# Fitting an antibody to the helical face of a DUF1330 protein

A surface rich in charged side chains poses a chemical problem: water already suits it well. An antibody has to replace the hydrogen bonds it displaces while covering whatever nonpolar surface lies between the charges. The target here, a DUF1330 domain-containing protein from Pseudomonadota, offered such a site across its helices and a neighboring strand.

Target sequence: MPAAYMIVQIKITREEGWPEYRQKVAELFARHGGRHLVRGGPVEVLEGSYDGRRLVIFEFPSMDVIRSVWDSPDYAEVKKLREGAGELDVWAVPGV

Starting antibody Fv: VH: EVQLVQSGAEVKKPGESLKISCKGSGYTYTNHLLAWVRQMPGKGLEWMGMILFGPGYTRYSPSFQGQVTISADKSITTAYLQWSSLKASDTAMYYCARDLDIIIKGESYWGQGTLVTVSS VL: DIVMTQTPLSSPVTLGQPASISCRSSQSLVYDGGITFLSWLQQRPGQPPRLLIYKVSNRASGVPDRFSGSGAGTDFTLKISRVEAEDVGVYYCMQLRGLLGTFGGGTKVEIK

Predicted starting complex, target first:
């Protein structure tokens, strides 16, 4: 099965809760085989434009794993730590 | 309260097939890691492999890859460990364990063990 | 494959005295977000294993405070400050960096 990737673009609008969210989501995702490949490091634009949001990429064992953890009660609880505190786009894509 | 109850002891002959089970109770979601662990008589613990219950994703330790099959039926919250052809060297205690490295809750649950004896 | 090397193989201890168990991994156990996936298990005679310590130094629920874990990177230690009769058994370190765990070879703690 090919790995799959969760791609996250984040603008933090209220800092409270984010440190705990980051810790707990890393713990939860690791339990499901997730790991960061990109953790908000600087973005170098080679062509086009970039909107300035933090870019985070997780690798997971499969698309089904991503969907399963995203929809889990454990993630629903962790997600509360950041509710209303950021503007996010979150995408899941299969690898090759 | 989370509990893991394993199927009963088995006495088998070499070449026979076997499927043992680990039934969970006391929880309502299925997105968790469940591992199978072997302990040969008088020996230490060996990680055999795991399943993520929700998606059914499995991984095996190299020495067990191709030797056993791990599967699950999430409608009855049950994981299985299966041999197509037993060997005398499969004689061991087999444990299932949930959340062996409990990252979020600091809890770990173990089945009572299933003794499998394979002899001619 | 991450190899876990545990010493000593056997630790006979006088009641009330300390015991110390060492575990070394073949590679760093630090994972995503700085999390170190090192656990200690206790297996009393005739029983399934139980979790004692997780994430290096956190005691599991119901584990007495005479048990403590420490370490970083590749070198880890379990200590029992005062060994009691109920502590007899085999202790295992375990790593679960990723979804594929491995155990140390075990250390038998016994009363001499």
């Amino acid at each position: 099965m090919p790995a799959a990737y969760m791609i996250v673009q984040i603008k933090i609008t209220r800092e409270e809760g984010w440190p705990e969210y980051r810790q707990k989501v890393a713990e939860l995702f690791a339990r499901h085989g997730g790991r960061h490949l990109v953790r908000g490091g600087p973005v170098e634009v080679l062509e086009g434009s970039y909107d300035g949001r933090r870019l985070v990429i997780f690798e997971f064992p499969s698309m089904d794993v991503i969907r399963s953890v995203w929809d889990s009660p454990d993630y629903a609880e962790v997600k509360k730590l950041r509710e209303g505190a950021g503007e996010l786009d979150v995408w899941a894509v299969p690898g090759v | 309260e989370v509990q893991l109850v394993q199927s009963g002891a088995e006495v088998k002959k070499p070449g026979e097939s076997l499927k043992i089970s680990c039934k969970g109770s006391g929880y309502t979601y299925t997105n968790h890691l469940l591992a199978w662990v072997r302990q040969m008589p008088g020996k230490g613990l060996e990680w055999m492999g795991m399943i993520l219950f929700g998606p059914g994703y499995t991984r095996y330790s190299p020495s067990f890859q191709g030797q056993v099959t791990i599967s699950a039926d999430k409608s009855i919250t049950t994981a299985y460990l299966q041999w197509s052809s037993l060997k005398a060297s499969d004689t061991a205690m087999y444990y299932c364990a949930r959340d062996l490295d409990i990252i979020i809750k600091g809890e770990s649950y173990w089945g009572q063990g299933t003794l499998v004896t394979v002899s001619s | 494959d991450i190899v876990m090397t545990q010493t000593p193989l056997s630790s006979p201890v006088t009641l009330g005295q300390p015991a110390s168990i060492s575990c070394r991994s073949s590679q760093s156990l630090v994972y995503d977000g700085g999390i170190t996936f090192l656990s200690w298990l206790q297996q009393r005679p005739g029983q399934p294993p139980r979790l004692l310590i997780y994430k290096v130094s956190n005691r599991a629920s119901g584990v007495p405070d005479r048990f403590s874990g420490s370490g970083a990177g590749t070198d880890f230690t379990l200590k029992i400050s005062r060994v009691e009769a109920e502590d007899v058994g085999v202790y295992y370190c375990m790593q679960l960096r990723g979804l594929l765990g491995t155990f140390g070879g075990g250390t038998k703690v016994e009363i001499k």

All structures and effects on binding were computational predictions, not experimental measurements. Numbering is sequential along each chain. Antibody residues are marked VH or VL, and unmarked residues belong to the target. Each round edited the running best, which was replaced only by a design that ranked higher.

## CDR-H3 and the light-chain loops

Round 1 applied VH G106Y/VL Y31F to the starting design. The glycine, in CDR-H3, had no lasting contact, while the CDR-L1 tyrosine lay against A30 and hydrogen-bonded to the G34 backbone. The pair ranked higher and became the running best. VH Y106 packed against D74 and hydrogen-bonded to it, VL F31 kept A30 without the bond to G34, and VH D101 gained a salt bridge with R31. The added CDR-H3 contacts plausibly helped, although neither edit was tested alone.

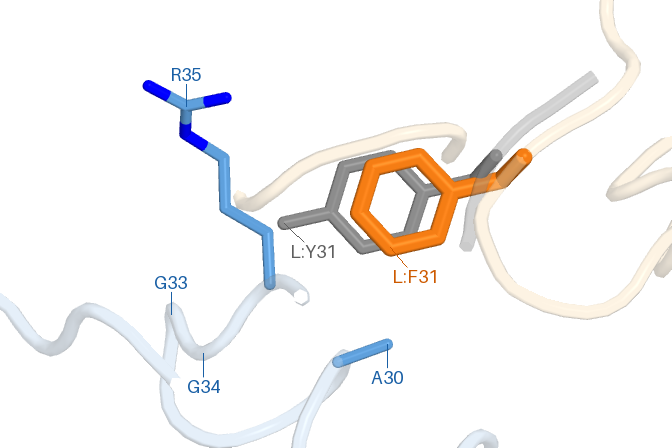
VL Y31F near A30, G33, G34 and R35, with the old side chain gray, the new one orange and target residues blue. Only one of the repeated predictions is pictured each time, with dashes for its possible hydrogen bonds; the text follows the consensus of the predictions, so the two can differ.

Round 2 tried VL G33L/R97Q, where the glycine had grazed R39 and the CDR-L3 arginine had grazed R31. Predicted affinity was higher, and both edits were carried forward. VL L33 lay across R22, A26 and R39, while VL Q97 made no steady contact and VH D101 lost its salt bridge. Leucine may have suited the nonpolar stems of the target arginines, and removing a positive charge near R31 may also have helped.

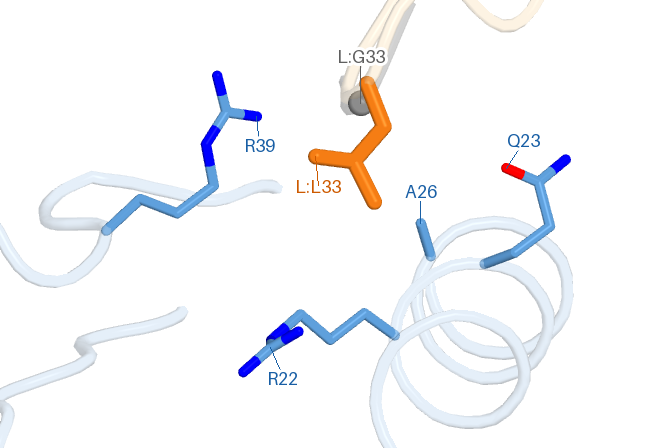
VL G33L beside R22, Q23, A26 and R39.

## Heavy-chain packing and the CDR-L1 patch

Round 3 combined VH P55K/I102Y with VL F37I. The CDR-H2 proline had rested on D64, V65 and S68, the isoleucine on E27 and L28, and the phenylalanine on E27, A30 and R31. This design ranked far lower. VH K55 reached R67 but left V65, VH Y102 only brushed D74, and VL I37 retained just R31. Poorer nonpolar packing on both chains was a likely cause.

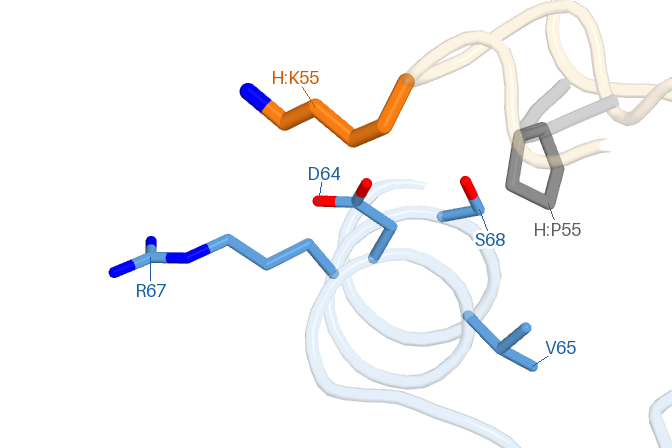
VH P55K with D64, V65, R67 and S68.

In round 4, VH Y29S/Y57V replaced a CDR-H1 ring lying on S72, P73 and D74 and a CDR-H2 ring lying on P61 and V65. Predicted affinity was much lower. Serine kept only P73, and valine had no stable partner. Aromatic faces pack well against proline, and the smaller side chains probably could not supply that surface.

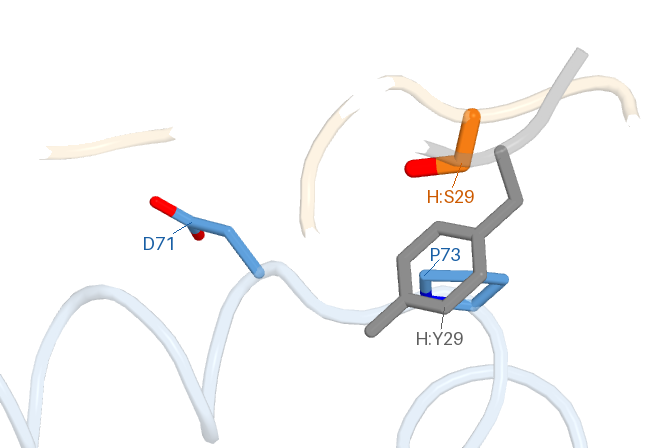
VH Y29S near D71 and P73, with the old binder laid onto the new pose.

Round 5 introduced VL D32P/L33I/L96I. The aspartate had hydrogen-bonded to H36 and paired with R39, VL L33 had covered R22, A26 and R39, and VL L96 had held R31 through packing and a backbone hydrogen bond. The result ranked far lower. Proline made a backbone hydrogen bond to R39 but lost H36, VL I33 lost R22, and VL I96 left R31. Isoleucine branches closer to the backbone than leucine, which may have spoiled the fit.

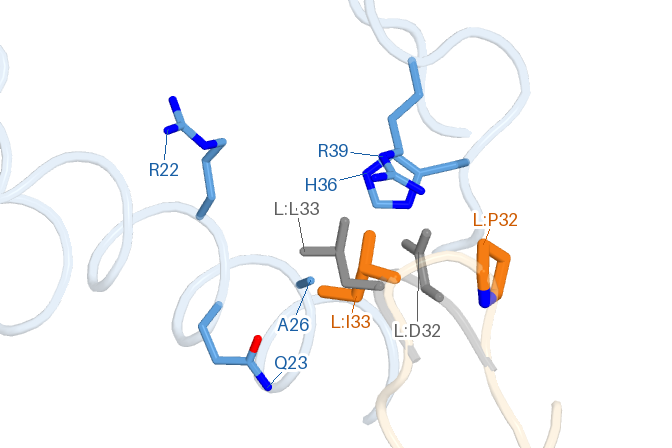
VL D32P/L33I among R22, Q23, A26, H36 and R39.

Round 6 joined VH Y29V/I103D to VL F37Y. VH Y29 had covered S72 through D74, the isoleucine D74 and V78, and the phenylalanine E27, A30 and R31. Predicted affinity came out lower. VH V29 lost contact, VH D103 sat near E27, and VL Y37 kept only A30. Repulsion between the carboxylates probably compounded the lost packing.

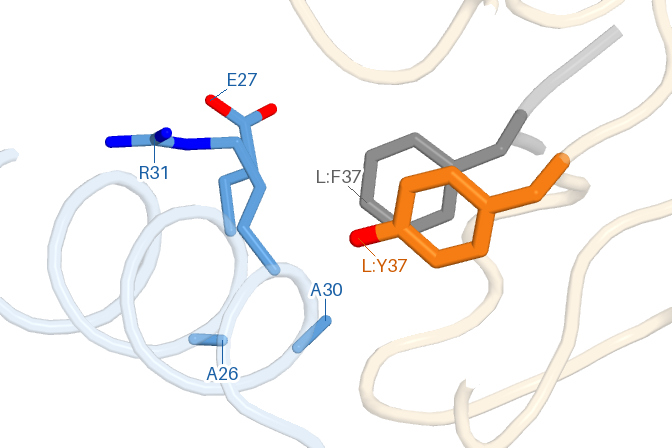
VL F37Y beside A26, E27, A30 and R31.

## Around R31 and R39

Round 7 made VH L33K/D99E at CDR-H1 and CDR-H3 positions that only skimmed R31. The design ranked lower. Lysine still skimmed R31, glutamate found no steady partner, and CDR-L1 lost packing on R22 and Q23. A positive charge near R31 may have been unfavorable, but the local contacts explained little.

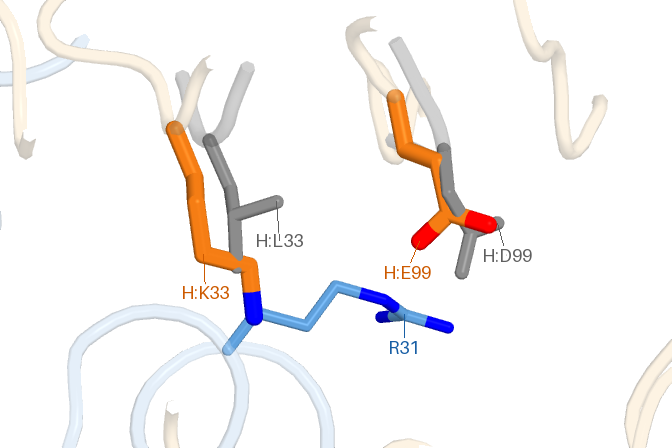
VH L33K/D99E around R31.

Round 8 tested VH L33T/D101E/Y106S. The leucine had grazed R31, the aspartate had sat near the like-charged D74, and the tyrosine, in this running best, had hydrogen-bonded to K24 and E27. Predicted affinity was far lower. Threonine remained marginal, glutamate packed against R31 without a salt bridge, and serine made no lasting contact. Serine's hydroxyl probably lacked the reach that the tyrosine ring provided.

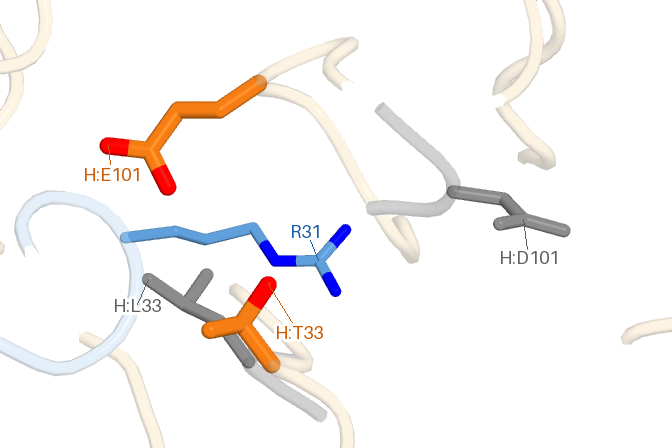
VH L33T/D101E near R31, with the old binder superimposed on the new pose.

Round 9 exchanged aliphatic residues through VH I102L and VL L33V/L96I. VH I102 had touched E27 and L28, VL L33 had spanned R22, A26 and R39, and VL L96 had held R31. The combination ranked lower. VH L102 merely brushed D74, VL V33 missed R22, and VL I96 again lost R31. As in round 5, leucine's shape seemed to matter at the VL positions.

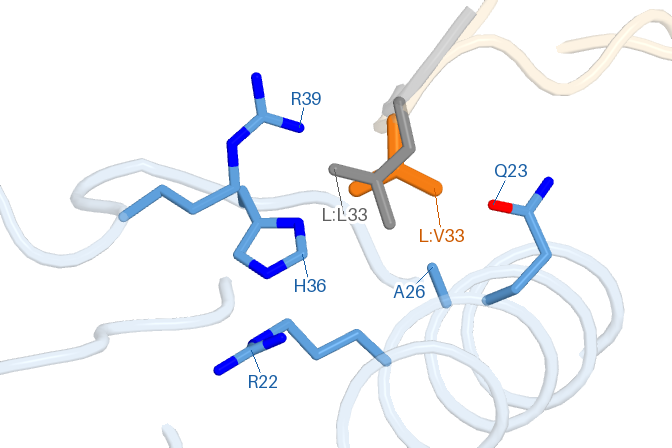
VL L33V with R22, Q23, A26, H36 and R39.

Round 10 brought VH L100E/I104F together with VL L33D. The CDR-H3 residues had lightly touched R31 and D74, respectively, and VL L33 had covered R22, A26 and R39. Lower predicted affinity followed. VH E100 had no stable contact and VH F104 met K24, while VL D33 lost R22 but hydrogen-bonded to H36 and formed a salt bridge with R39. The new polar bonds may not have repaid the cost of stripping water from a carboxylate.

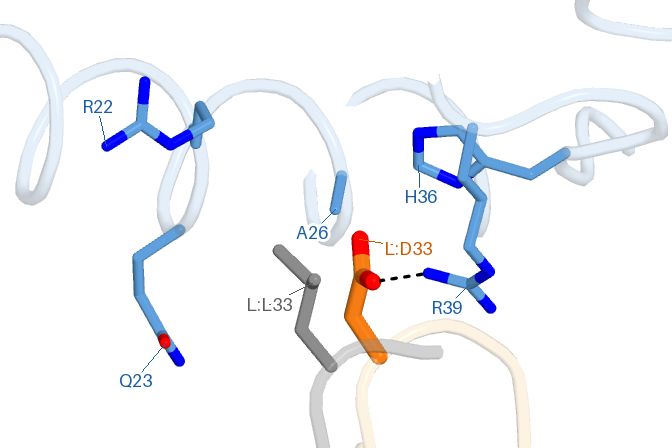
VL L33D among R22, Q23, A26, H36 and R39.

## H32, the adjoining loop and their neighbors

Round 11 made VH L52T/I103Y. The CDR-H2 leucine had bridged H32 and V65, and the isoleucine had rested on D74 and V78. The design ranked much lower. Its placement on the target could not be modeled reliably, so no contacts were available to explain the result.

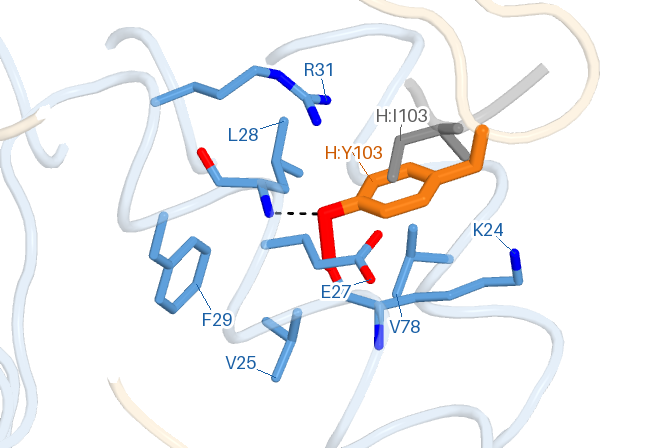
VH I103Y with K24, V25, E27, L28, F29, R31 and V78.

In round 12, VH N31R/VL L99I changed an asparagine that hydrogen-bonded to the side chain and backbone of S68, and a leucine that lay on H32 and G33. Predicted affinity was far lower. Arginine touched S68 without those bonds, and isoleucine only skimmed A30, R31 and G33. Both original contacts probably depended on precise side-chain geometry.

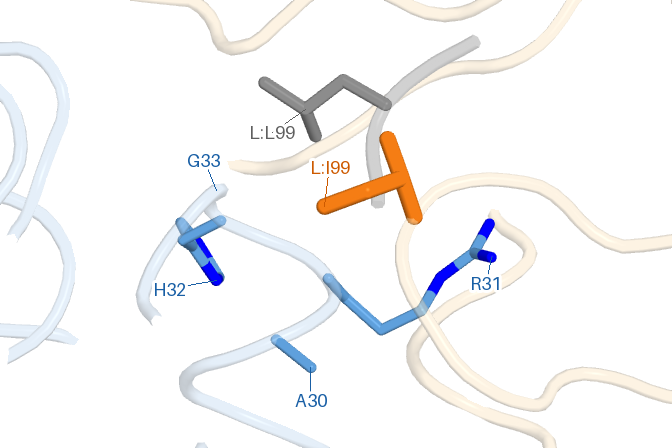
VL L99I beside A30, R31, H32 and G33.

Round 13 tried VH Y57W/VL G98A. The tyrosine had covered P61 and V65, while the CDR-L3 glycine had scarcely reached A30 and R31. This pair ranked far lower. Tryptophan kept only V65, alanine made no steady contact, and VH N31 lost a hydrogen bond to S68. The larger ring may have unsettled the neighboring heavy-chain contacts.

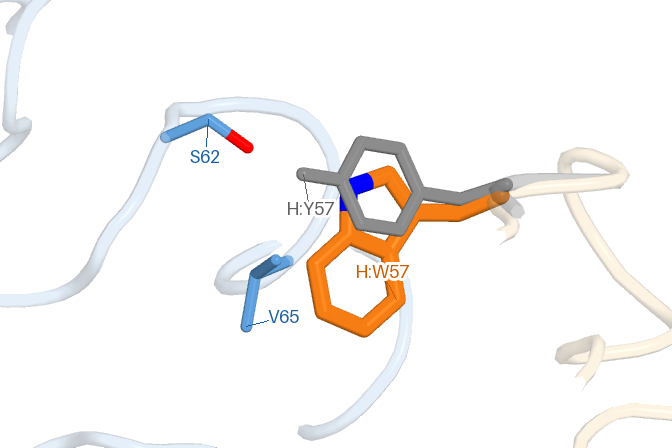
VH Y57W near S62 and V65, with the old binder overlaid on the new pose.

Round 14 combined VH I102G with VL D32S/G98L. The isoleucine had touched E27 and L28, the aspartate had engaged H36 and R39, and VL G98 had grazed A30 and R31. The design ranked higher and became the running best. VL L98 covered A30, G33 and R35 and made a backbone hydrogen bond to R31. VL S32 kept the bond to H36 without the R39 salt bridge. VH G102 had no steady contact, but VH D101 paired with R31 again. Leucine may have filled unused space while glycine let CDR-H3 resettle, though their contributions were not separated.

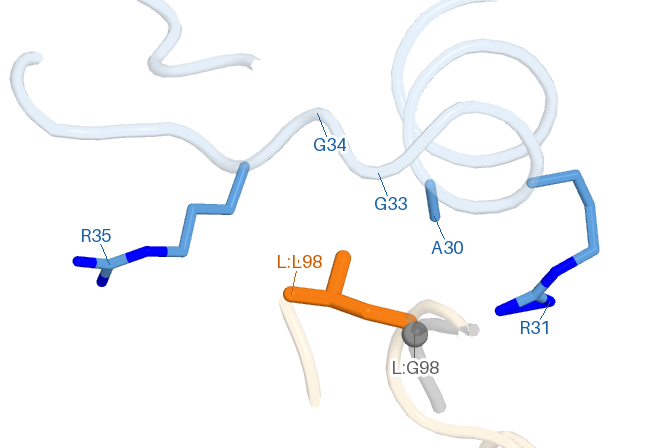
VL G98L with A30, R31, G33, G34 and R35.

## CDR-L3 and the proline patches

Round 15 applied VH P55Q/Y57F and VL F37I. The proline had contacted D64, V65 and S68, the tyrosine P61 and V65, and the VL phenylalanine E27 and A30. Predicted affinity was much lower. Both VH positions lost V65, VH F57 scarcely reached P61, and VL I37 only brushed R31. VL L98 also lost much of its hold, suggesting that these rings supported packing beyond their own.

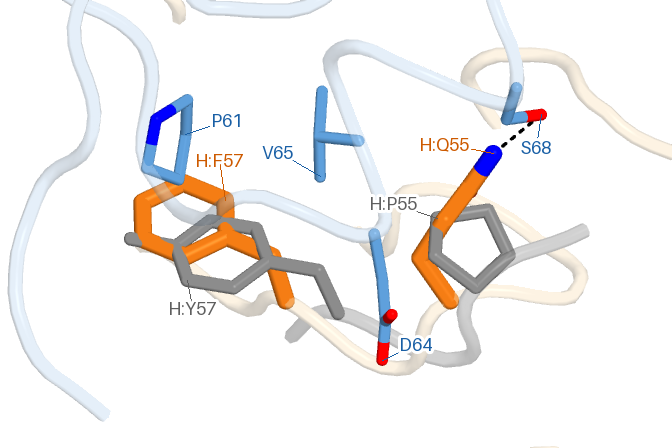
VH P55Q/Y57F beside P61, D64, V65 and S68.

In round 16, VL L96E/Q97W replaced the leucine holding R31 and a glutamine that grazed A30 and R31. The variant ranked far lower. Neither new residue made lasting contact, and VL L98 lost A30 and its bond to R31. An opposite charge apparently could not substitute for a loop shaped to fit that arginine.

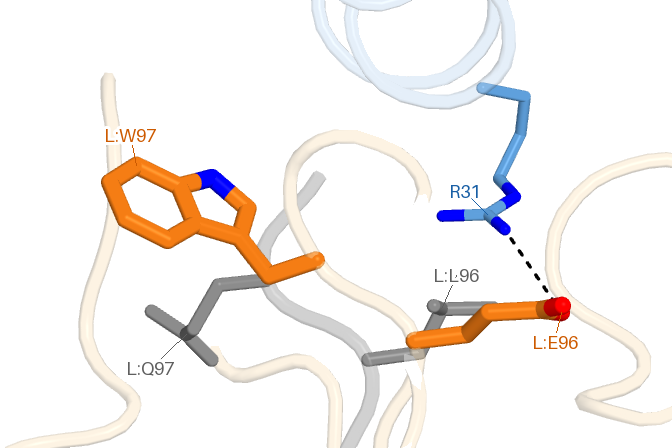
VL L96E/Q97W around R31.

Round 17 tested VH Y29S/D101L. The tyrosine had covered S72 and P73 and hydrogen-bonded to the S68 backbone, and the aspartate had paired with R31. Far lower predicted affinity resulted. Serine just grazed P73, leucine touched R31 without balancing its charge, and the bonds from VH K105 to D74 and VH Y106 to K24 disappeared. Losing the ring and disturbing the polar contacts of CDR-H3 probably both contributed.

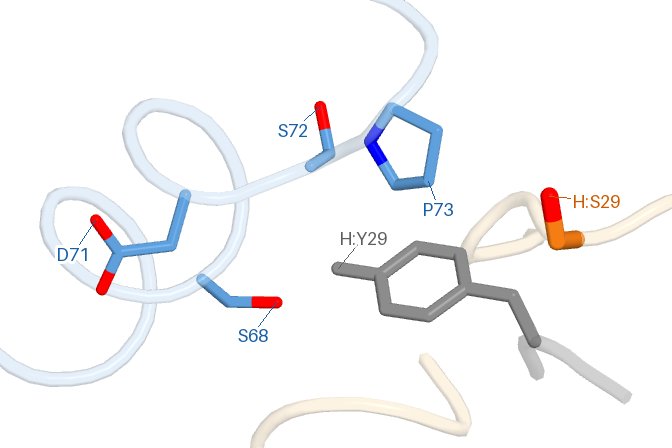
VH Y29S with S68, D71, S72 and P73.

Round 18 introduced VL S32G/L98F. The serine had hydrogen-bonded to H36, and the leucine had engaged A30, R31, G33 and R35. The design ranked lower. Glycine lost H36 and only brushed R39, while phenylalanine retained R35 alone. The missing hydroxyl may have mattered, and a flat ring probably followed this loop less closely than leucine.

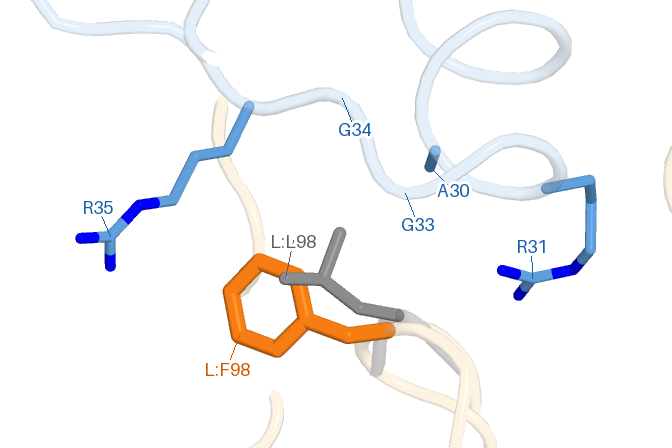
VL L98F near A30, R31, G33, G34 and R35.

## The assembled interface

The best design overall came from round 14 and ranked far higher than the start. It carried VH I102G/G106Y and VL Y31F/D32S/G33L/R97Q/G98L.

Final antibody Fv: VH: EVQLVQSGAEVKKPGESLKISCKGSGYTYTNHLLAWVRQMPGKGLEWMGMILFGPGYTRYSPSFQGQVTISADKSITTAYLQWSSLKASDTAMYYCARDLDGIIKYESYWGQGTLVTVSS VL: DIVMTQTPLSSPVTLGQPASISCRSSQSLVFSLGITFLSWLQQRPGQPPRLLIYKVSNRASGVPDRFSGSGAGTDFTLKISRVEAEDVGVYYCMQLQLLLGTFGGGTKVEIK

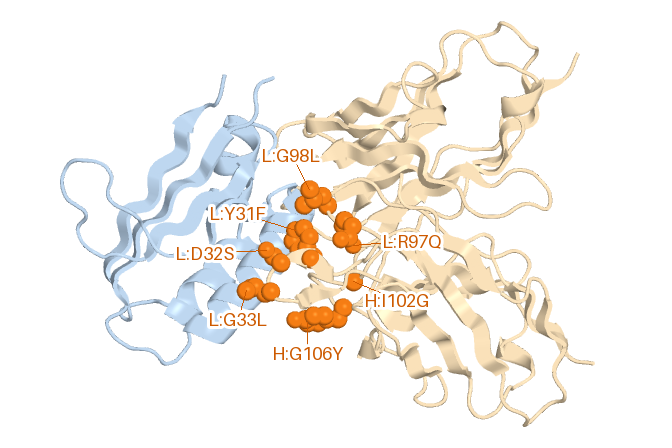
The final complex, with the target pale blue, the binder pale orange and side chains that differ from the start as orange spheres.

Because edits always came in groups, the preferences at single positions remained inferences. On the light chain, the predictions favored leucines: VL L33 against R22 and R39, and VL L96, VL L98 and VL L99 along the stretch from A30 to R35. They also favored VL F37 over E27 and A30, and a small hydrogen-bonding residue such as VL S32 facing H36.

On the heavy chain, they favored VH Y29 and VH Y57 against the target prolines, compact nonpolar VH L52 and VH P55 around V65, and the amide of VH N31 at S68. In CDR-H3, the preferred arrangement set acidic VH D101 against R31, basic VH K105 against D74 and the long-reaching VH Y106 against K24. The predictions argued against shrinking the contacting rings, replacing the VL leucines with isoleucine or valine, placing an acid beside E27, or giving up close packing for added charge.